Researcher: An arginine in a loop of this rhodanese-like domain-containing protein from Roseburia meets both chains of an antibody Fv.

The target is: MAFFTIHPREMEQIILNKHALVLDVRERESYREGHFRGAYCCPYEEIDGWMRHFNRNRTLLVYCEYGSTSLLAARQLSKCGYEVYTVVGGMQAIRRYNGYD

The starting design is: VH: EVQLVQSGAEVKKPGESLKISCKGSGYTFKNYLIGWVRQMPGKGLEWMGMILPDSGIAYYSEKFKVQVTISADKSISTAYLQWSSLKASDTAMYYCARTQSIFRFNFAYWGQGTLVTVSS VL: DIVMTQTPLSLSVTPGQPASISCRSSQSLPPRIADTNVHWYLQKPGQSPQLLIYEGDRRASGVPDRFSGSGSGTDFTLKISRVEAEDVGVYYCMQTTSTSVTFGQGTKVEIK

How do they fit together?

Modeller: All structures and outcomes here are computed, not measured. Binder residues carry HC or LC, for heavy or light chain, and are numbered sequentially along each; unprefixed residues are the target's. Your arginine, Arg37, touches HC Leu33, HC Tyr59, HC Phe105 and LC Ser98. HC Phe103 rests against Phe36, Met91 and Ile94, while CDR-L1 runs along Tyr40, Cys41 and Trp50.

Researcher: Taking that as the reference, I'm curious whether HC L33I and I57V with LC N37D and T97A leave the target bound more firmly.

Modeller: No, far less firmly, by prediction. The original residues touch Arg37, the Glu12 helix and the Gly38 loop. No reliable pose emerges, so contacts cannot show which mutation is responsible.

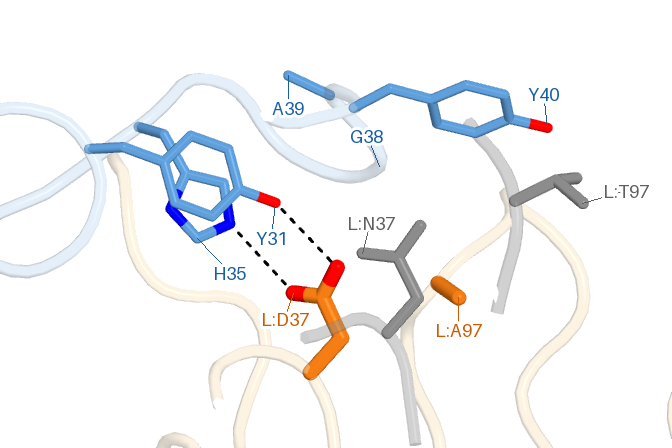
LC N37D and T97A near His35, Gly38 and Tyr40, with old side chains gray, new ones orange and target residues blue. Throughout, dashed lines are the polar contacts of just the one model drawn; some don't hold up in repeat predictions, and the text doesn't count them.

Researcher: Does binding survive HC I57F and I102V with LC R32E intact?

Modeller: Yes, and it is predicted to improve greatly, making this the reference. In CDR-H2, HC Phe57 keeps Glu12 and Leu16 and adds Gln13, plausibly because a ring covers more helix. HC Val102 still meets Tyr100. LC Glu32 settles against Gly49 and hydrogen-bonds to Arg28 through backbone, although LC Asn37 loses its bond to Gly38. The credit cannot be divided.

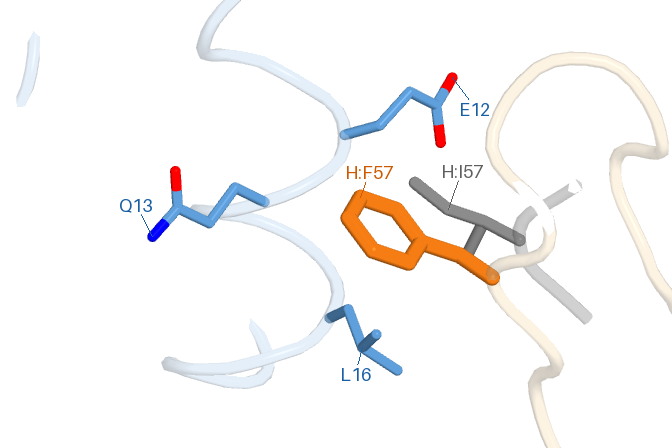
HC I57F beside Glu12, Gln13 and Leu16.

Researcher: Is binding gained or reduced with HC L52F and LC L29H, I33N and A34D?

Modeller: Greatly reduced, in the prediction. HC Phe52 still meets Glu12, LC His29 reaches Tyr40, and LC Asp34 trades Cys41 for a hydrogen bond to Tyr31. But LC Asn33 gives up Cys42 and Trp50, and losing that hydrophobic contact may outweigh the gains.

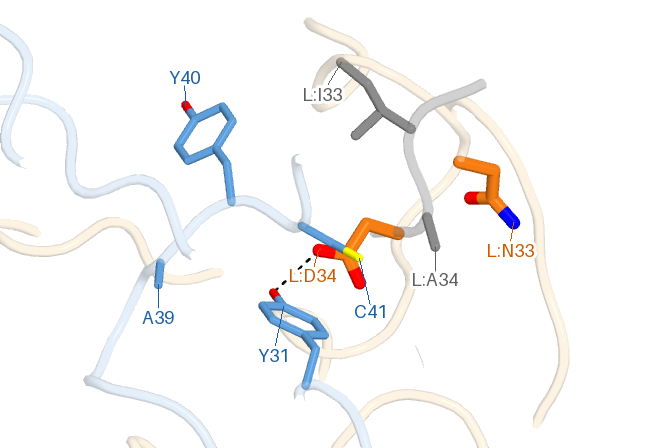
LC I33N and A34D near Tyr31 and Cys41, with the old binder laid onto the new pose.

Researcher: Would HC A58V with LC S28Q, N37V and T97L hold the target more firmly than the reference does?

Modeller: No, the computed hold is far weaker, with no dependable pose. LC Ser28 has a backbone hydrogen bond to His53 in the reference, and the other positions only graze the target. Crowding near Gly38 is possible, but unproven.

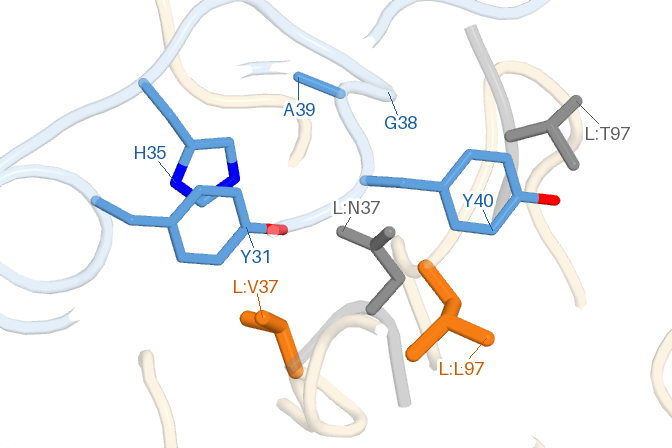
LC N37V and T97L near His35, Gly38 and Tyr40.

Researcher: Does binding survive HC F57R alone?

Modeller: No, it is predicted to weaken sharply. The arginine forms a salt bridge with Glu12 and keeps Leu16, but drops Gln13, and HC Leu52 loses Glu12. This helix apparently values broad, uncharged packing above a matching charge.

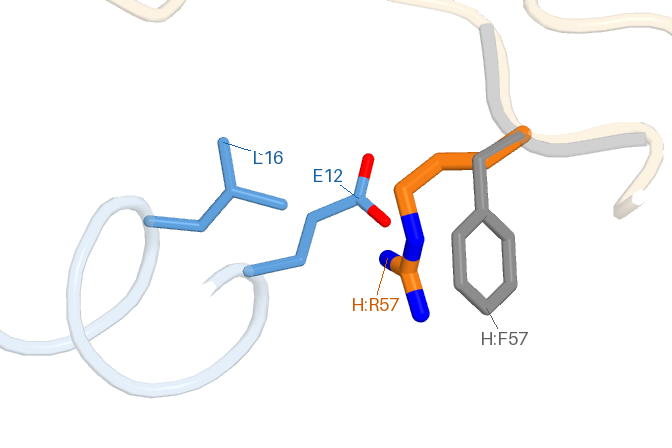
HC F57R beside Glu12 and Leu16, with the old binder laid onto the new pose.

Researcher: Is binding gained or reduced with HC F105Y and LC S28K and P30S?

Modeller: Predicted binding is greatly reduced. In the reference, HC Phe105 lies against Arg37 and both LC residues engage His53. Each replacement is more polar or charged, but without a trustworthy pose the cause stays open.

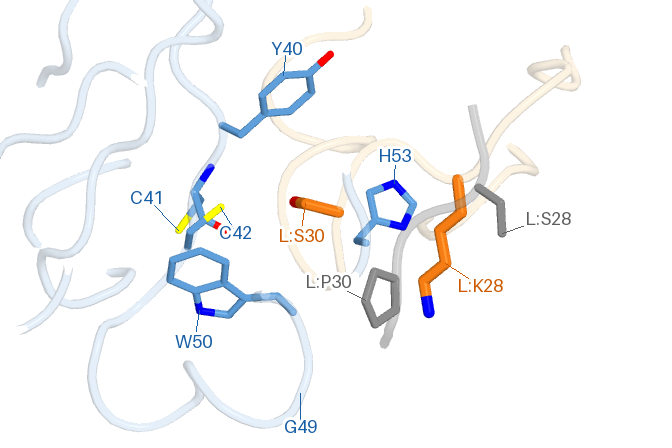
LC P30S and S28K near Trp50 and His53, with the variant laid onto the earlier pose.

Researcher: I'd appreciate your insight on whether HC F57I with LC E32A, A34P and G56V binds more firmly.

Modeller: No, far less firmly as modelled, and its placement is uncertain. It removes the ring on the Glu12 helix and puts proline beside Cys41, possibly distorting CDR-L1. Neither effect is separable from the other mutations.

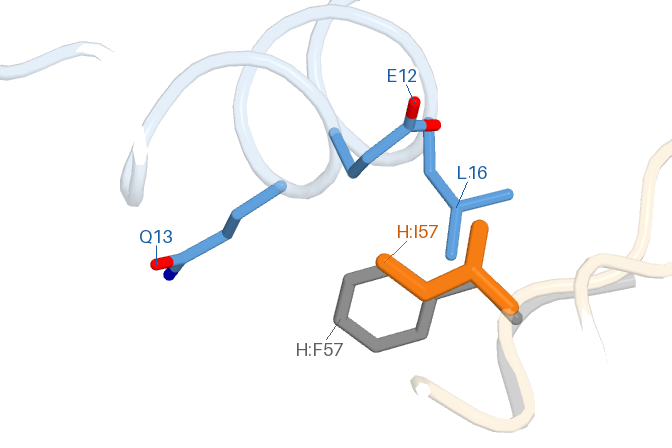
HC F57I beside Glu12, Gln13 and Leu16, with the variant laid onto the earlier pose.

Researcher: Does binding survive LC S28L, L29T and N37L intact?

Modeller: Yes, about intact by prediction, so the reference stays. Contacts with His53 and Trp50 are lost, while LC Thr29 meets Tyr40 and LC Leu37 covers Gly38 and Tyr40. The gains and losses may cancel.

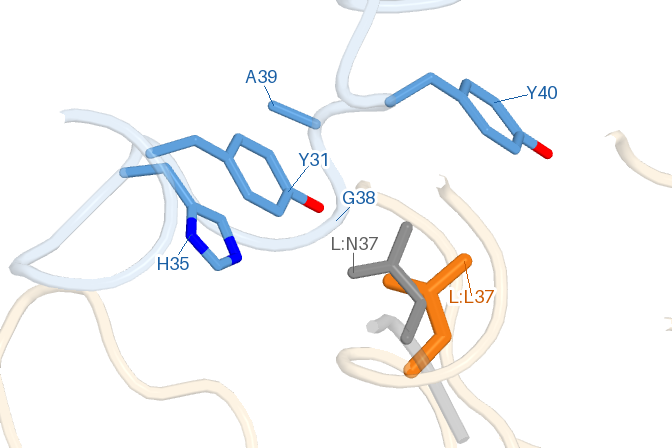
LC N37L near His35, Gly38 and Tyr40.

Researcher: Is binding gained or reduced with LC N37D alone?

Modeller: Gained, the prediction says, and this becomes the reference. Where asparagine only brushes the target loop, aspartate hydrogen-bonds to His35, probably because a carboxylate is the stronger acceptor. The first variant also contains this mutation, so its failure likely reflects the accompanying mutations or the different background.

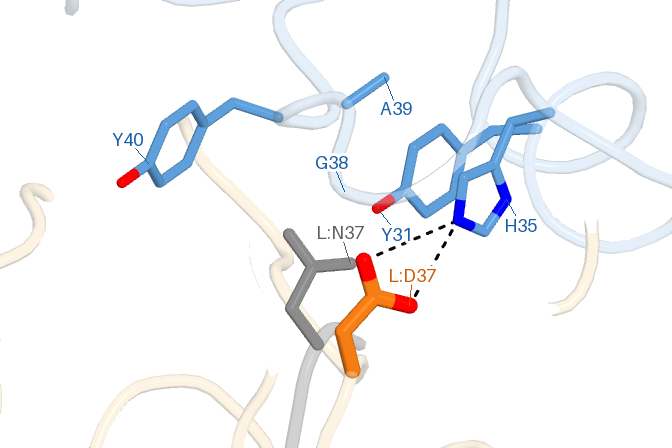
LC N37D near Tyr31, His35 and Gly38.

Researcher: Do HC V102I and LC P30D and A34S leave the target more firmly bound?

Modeller: No, predicted binding is far weaker, with no credible pose. In the reference, HC Val102 engages Tyr100 and LC Pro30 lies against Trp50 and His53. Putting a charge by those rings could be costly, though that is conjecture.

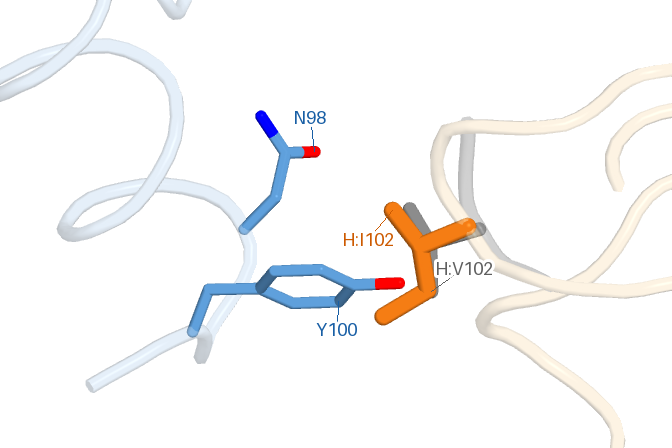
HC V102I near Asn98 and Tyr100, with the variant laid onto the earlier pose.

Researcher: Does binding survive HC F29S and A58T with LC T36F and T96L?

Modeller: Yes, and modelled binding improves, so all are carried forward. LC Phe36 exchanges a hydrogen bond to Arg32 for packing against Arg28, Tyr31 and Arg32, and LC Leu96 in CDR-L3 newly reaches Arg37. Arginine's long side chain offers nonpolar surface, which may explain the gain. Neither new HC residue keeps steady contact with the target.

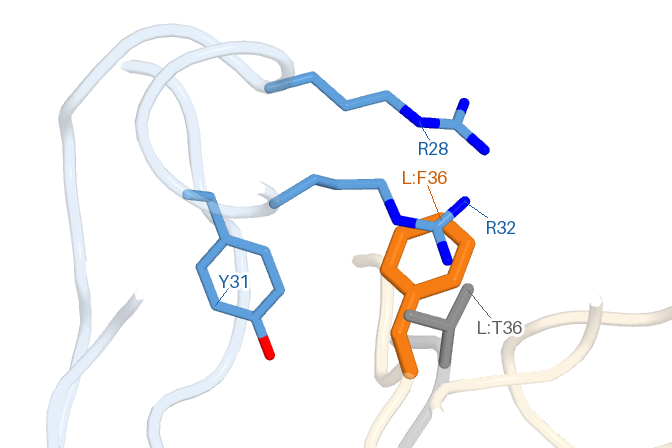
LC T36F beside Arg28, Tyr31 and Arg32.

Researcher: Is binding gained or reduced with LC E32S?

Modeller: Neither; it is expected to stay about the same, and the reference keeps glutamate. Serine replaces packing against Gly49 and Trp50 with a hydrogen bond to the Gly49 backbone, seemingly an even trade.

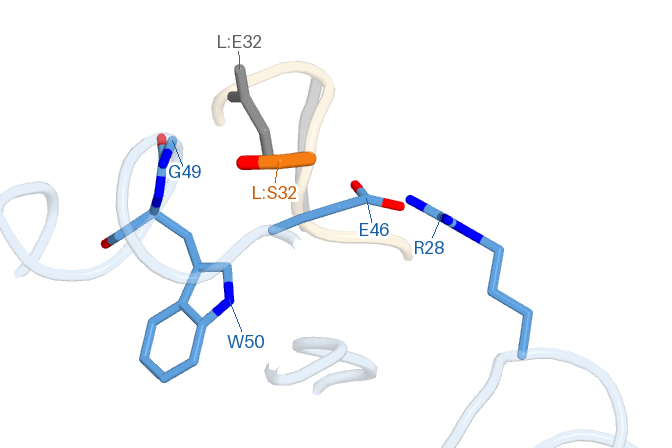
LC E32S near Glu46, Gly49 and Trp50.

Researcher: I'm curious whether HC L52Y holds the target more firmly.

Modeller: No, about as firmly in the prediction, so it is not kept. Tyrosine retains Glu12 and adds packing and a hydrogen bond with Arg37. Meanwhile CDR-H3 loses contacts with Asn98 and Asp101, perhaps offsetting that.

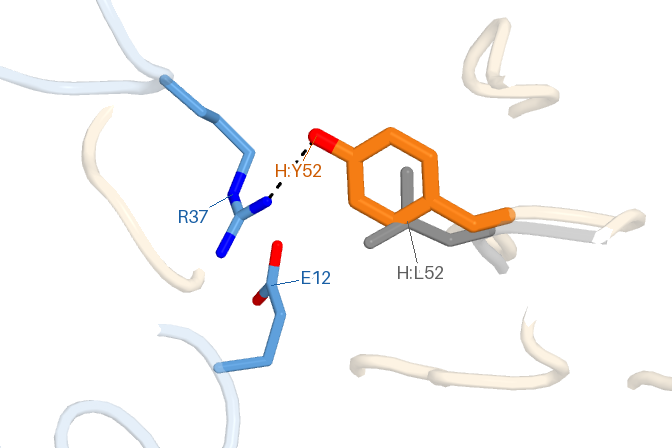
HC L52Y beside Glu12 and Arg37.

Researcher: Does binding survive HC N31H, V102I and R104S with LC E32L intact?

Modeller: No, it is predicted to weaken. HC His31 and HC Ile102 both touch Asn98, but HC Ser104 loses arginine's hydrogen bond to the Arg32 backbone, presumably for lack of reach. LC Leu32 also only skims the surface where glutamate meets Gly49 and Trp50. Either loss could matter.

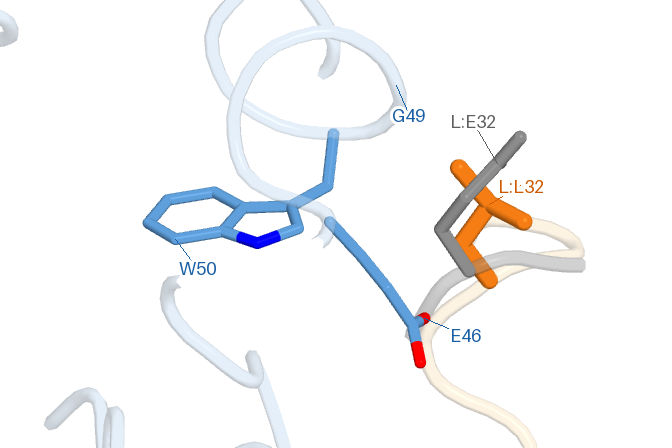
LC E32L near Glu46, Gly49 and Trp50.

Researcher: Is binding gained or reduced with HC V102L and LC D35F and F36I?

Modeller: Gained, as computed, and this variant becomes the reference. LC Phe35 spreads over Gly38, Ala39 and Tyr40, where aspartate meets only Tyr40. LC Ile36 leaves Arg28 but adds His35 and a backbone hydrogen bond to Tyr31, and HC Leu102 lies against Asn98 and Tyr100. Together they suggest that well-fitted nonpolar side chains outweigh the hydrogen bonds lost near the target's C-terminus.

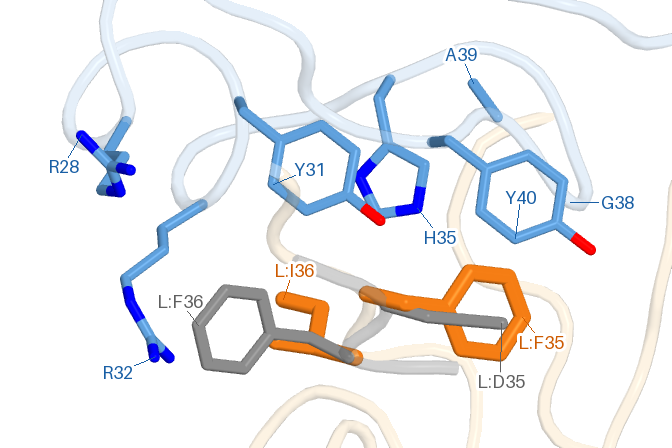
LC F36I and D35F near Tyr31, Arg32, His35 and Tyr40.

Researcher: Would HC N31L and F103T with LC P30H and F35W bind more firmly than the reference?

Modeller: No, less firmly, by prediction. In CDR-H3, HC Thr103 keeps Phe36 and Met91 but loses Ile94, Arg95 and Tyr100, and LC Trp35 retains only Tyr40. HC Leu31 and LC His30 add packing, apparently too little to compensate.

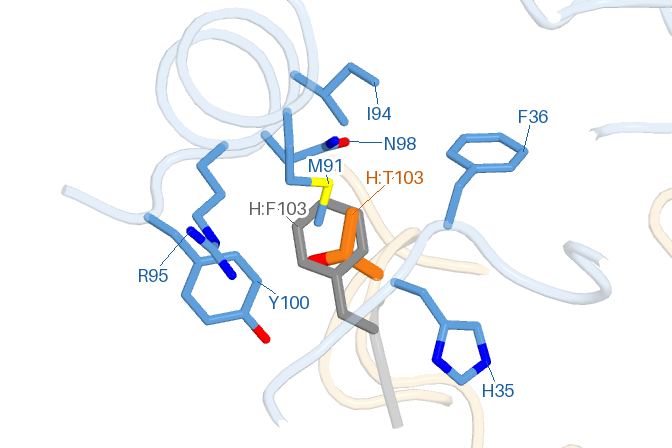
HC F103T among Phe36, Met91, Ile94, Arg95 and Tyr100.

Researcher: Does binding survive HC F103Y and F105L with LC E32D and T99A intact?

Modeller: No, modelled binding weakens. HC Tyr103 gains a hydrogen bond to Asn98 but leaves Phe36, while HC Leu105 still meets Arg37. LC Asp32 loses its packing and sits near the like-charged Glu46, and LC Ala99 scarcely reaches Ile15. Repulsion and thinner packing may both contribute.

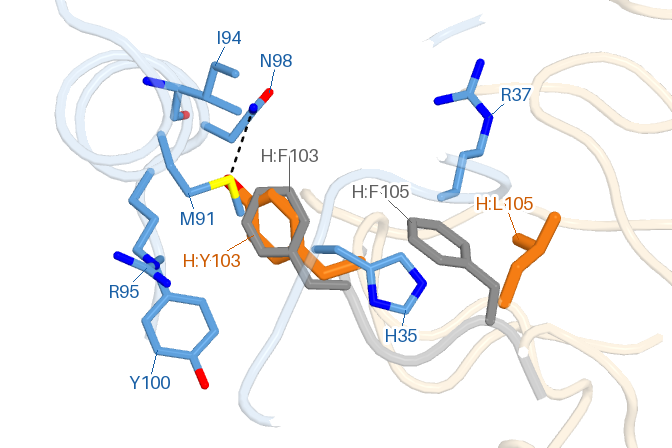
HC F103Y and F105L near Arg37, Met91, Ile94 and Asn98.

Researcher: Which design comes out best overall?

Modeller: The one carrying HC F29S, I57F, A58T and I102L with LC R32E, D35F, T36I, N37D and T96L. It is predicted to bind far better than the start, with a confidently modelled interface.

Its sequence is: VH: EVQLVQSGAEVKKPGESLKISCKGSGYTSKNYLIGWVRQMPGKGLEWMGMILPDSGFTYYSEKFKVQVTISADKSISTAYLQWSSLKASDTAMYYCARTQSLFRFNFAYWGQGTLVTVSS VL: DIVMTQTPLSLSVTPGQPASISCRSSQSLPPEIAFIDVHWYLQKPGQSPQLLIYEGDRRASGVPDRFSGSGSGTDFTLKISRVEAEDVGVYYCMQLTSTSVTFGQGTKVEIK

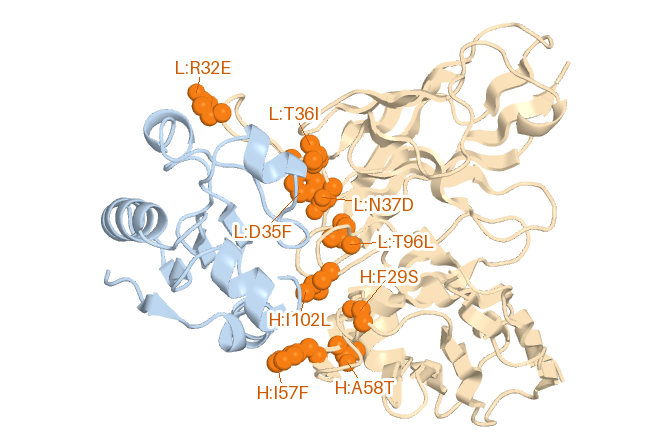
The whole final complex, with the target pale blue, the binder pale orange and side chains that differ from the start as orange spheres.

Researcher: What does this target want from a binder?

Modeller: The predictions favor broad nonpolar packing with well-placed hydrogen bonds. Single mutations give the clearest evidence: phenylalanine over arginine at HC 57, against the Glu12 helix, and aspartate over asparagine at LC 37, facing His35. LC 32 accepts glutamate or serine, and HC 52 leucine or tyrosine.

Less certainly, grouped mutations favor LC Phe35 along the Gly38 loop, LC Ile36 against Tyr31, LC Leu96 on Arg37 and HC Leu102 by Tyr100. They also support keeping HC Phe103 in the Met91 and Ile94 patch, HC Phe105 on Arg37, and LC Pro30 and LC Ile33 by His53 and Trp50. They argue against making those packing residues smaller or more polar, and against assuming that an extra salt bridge or hydrogen bond pays for contacts lost elsewhere.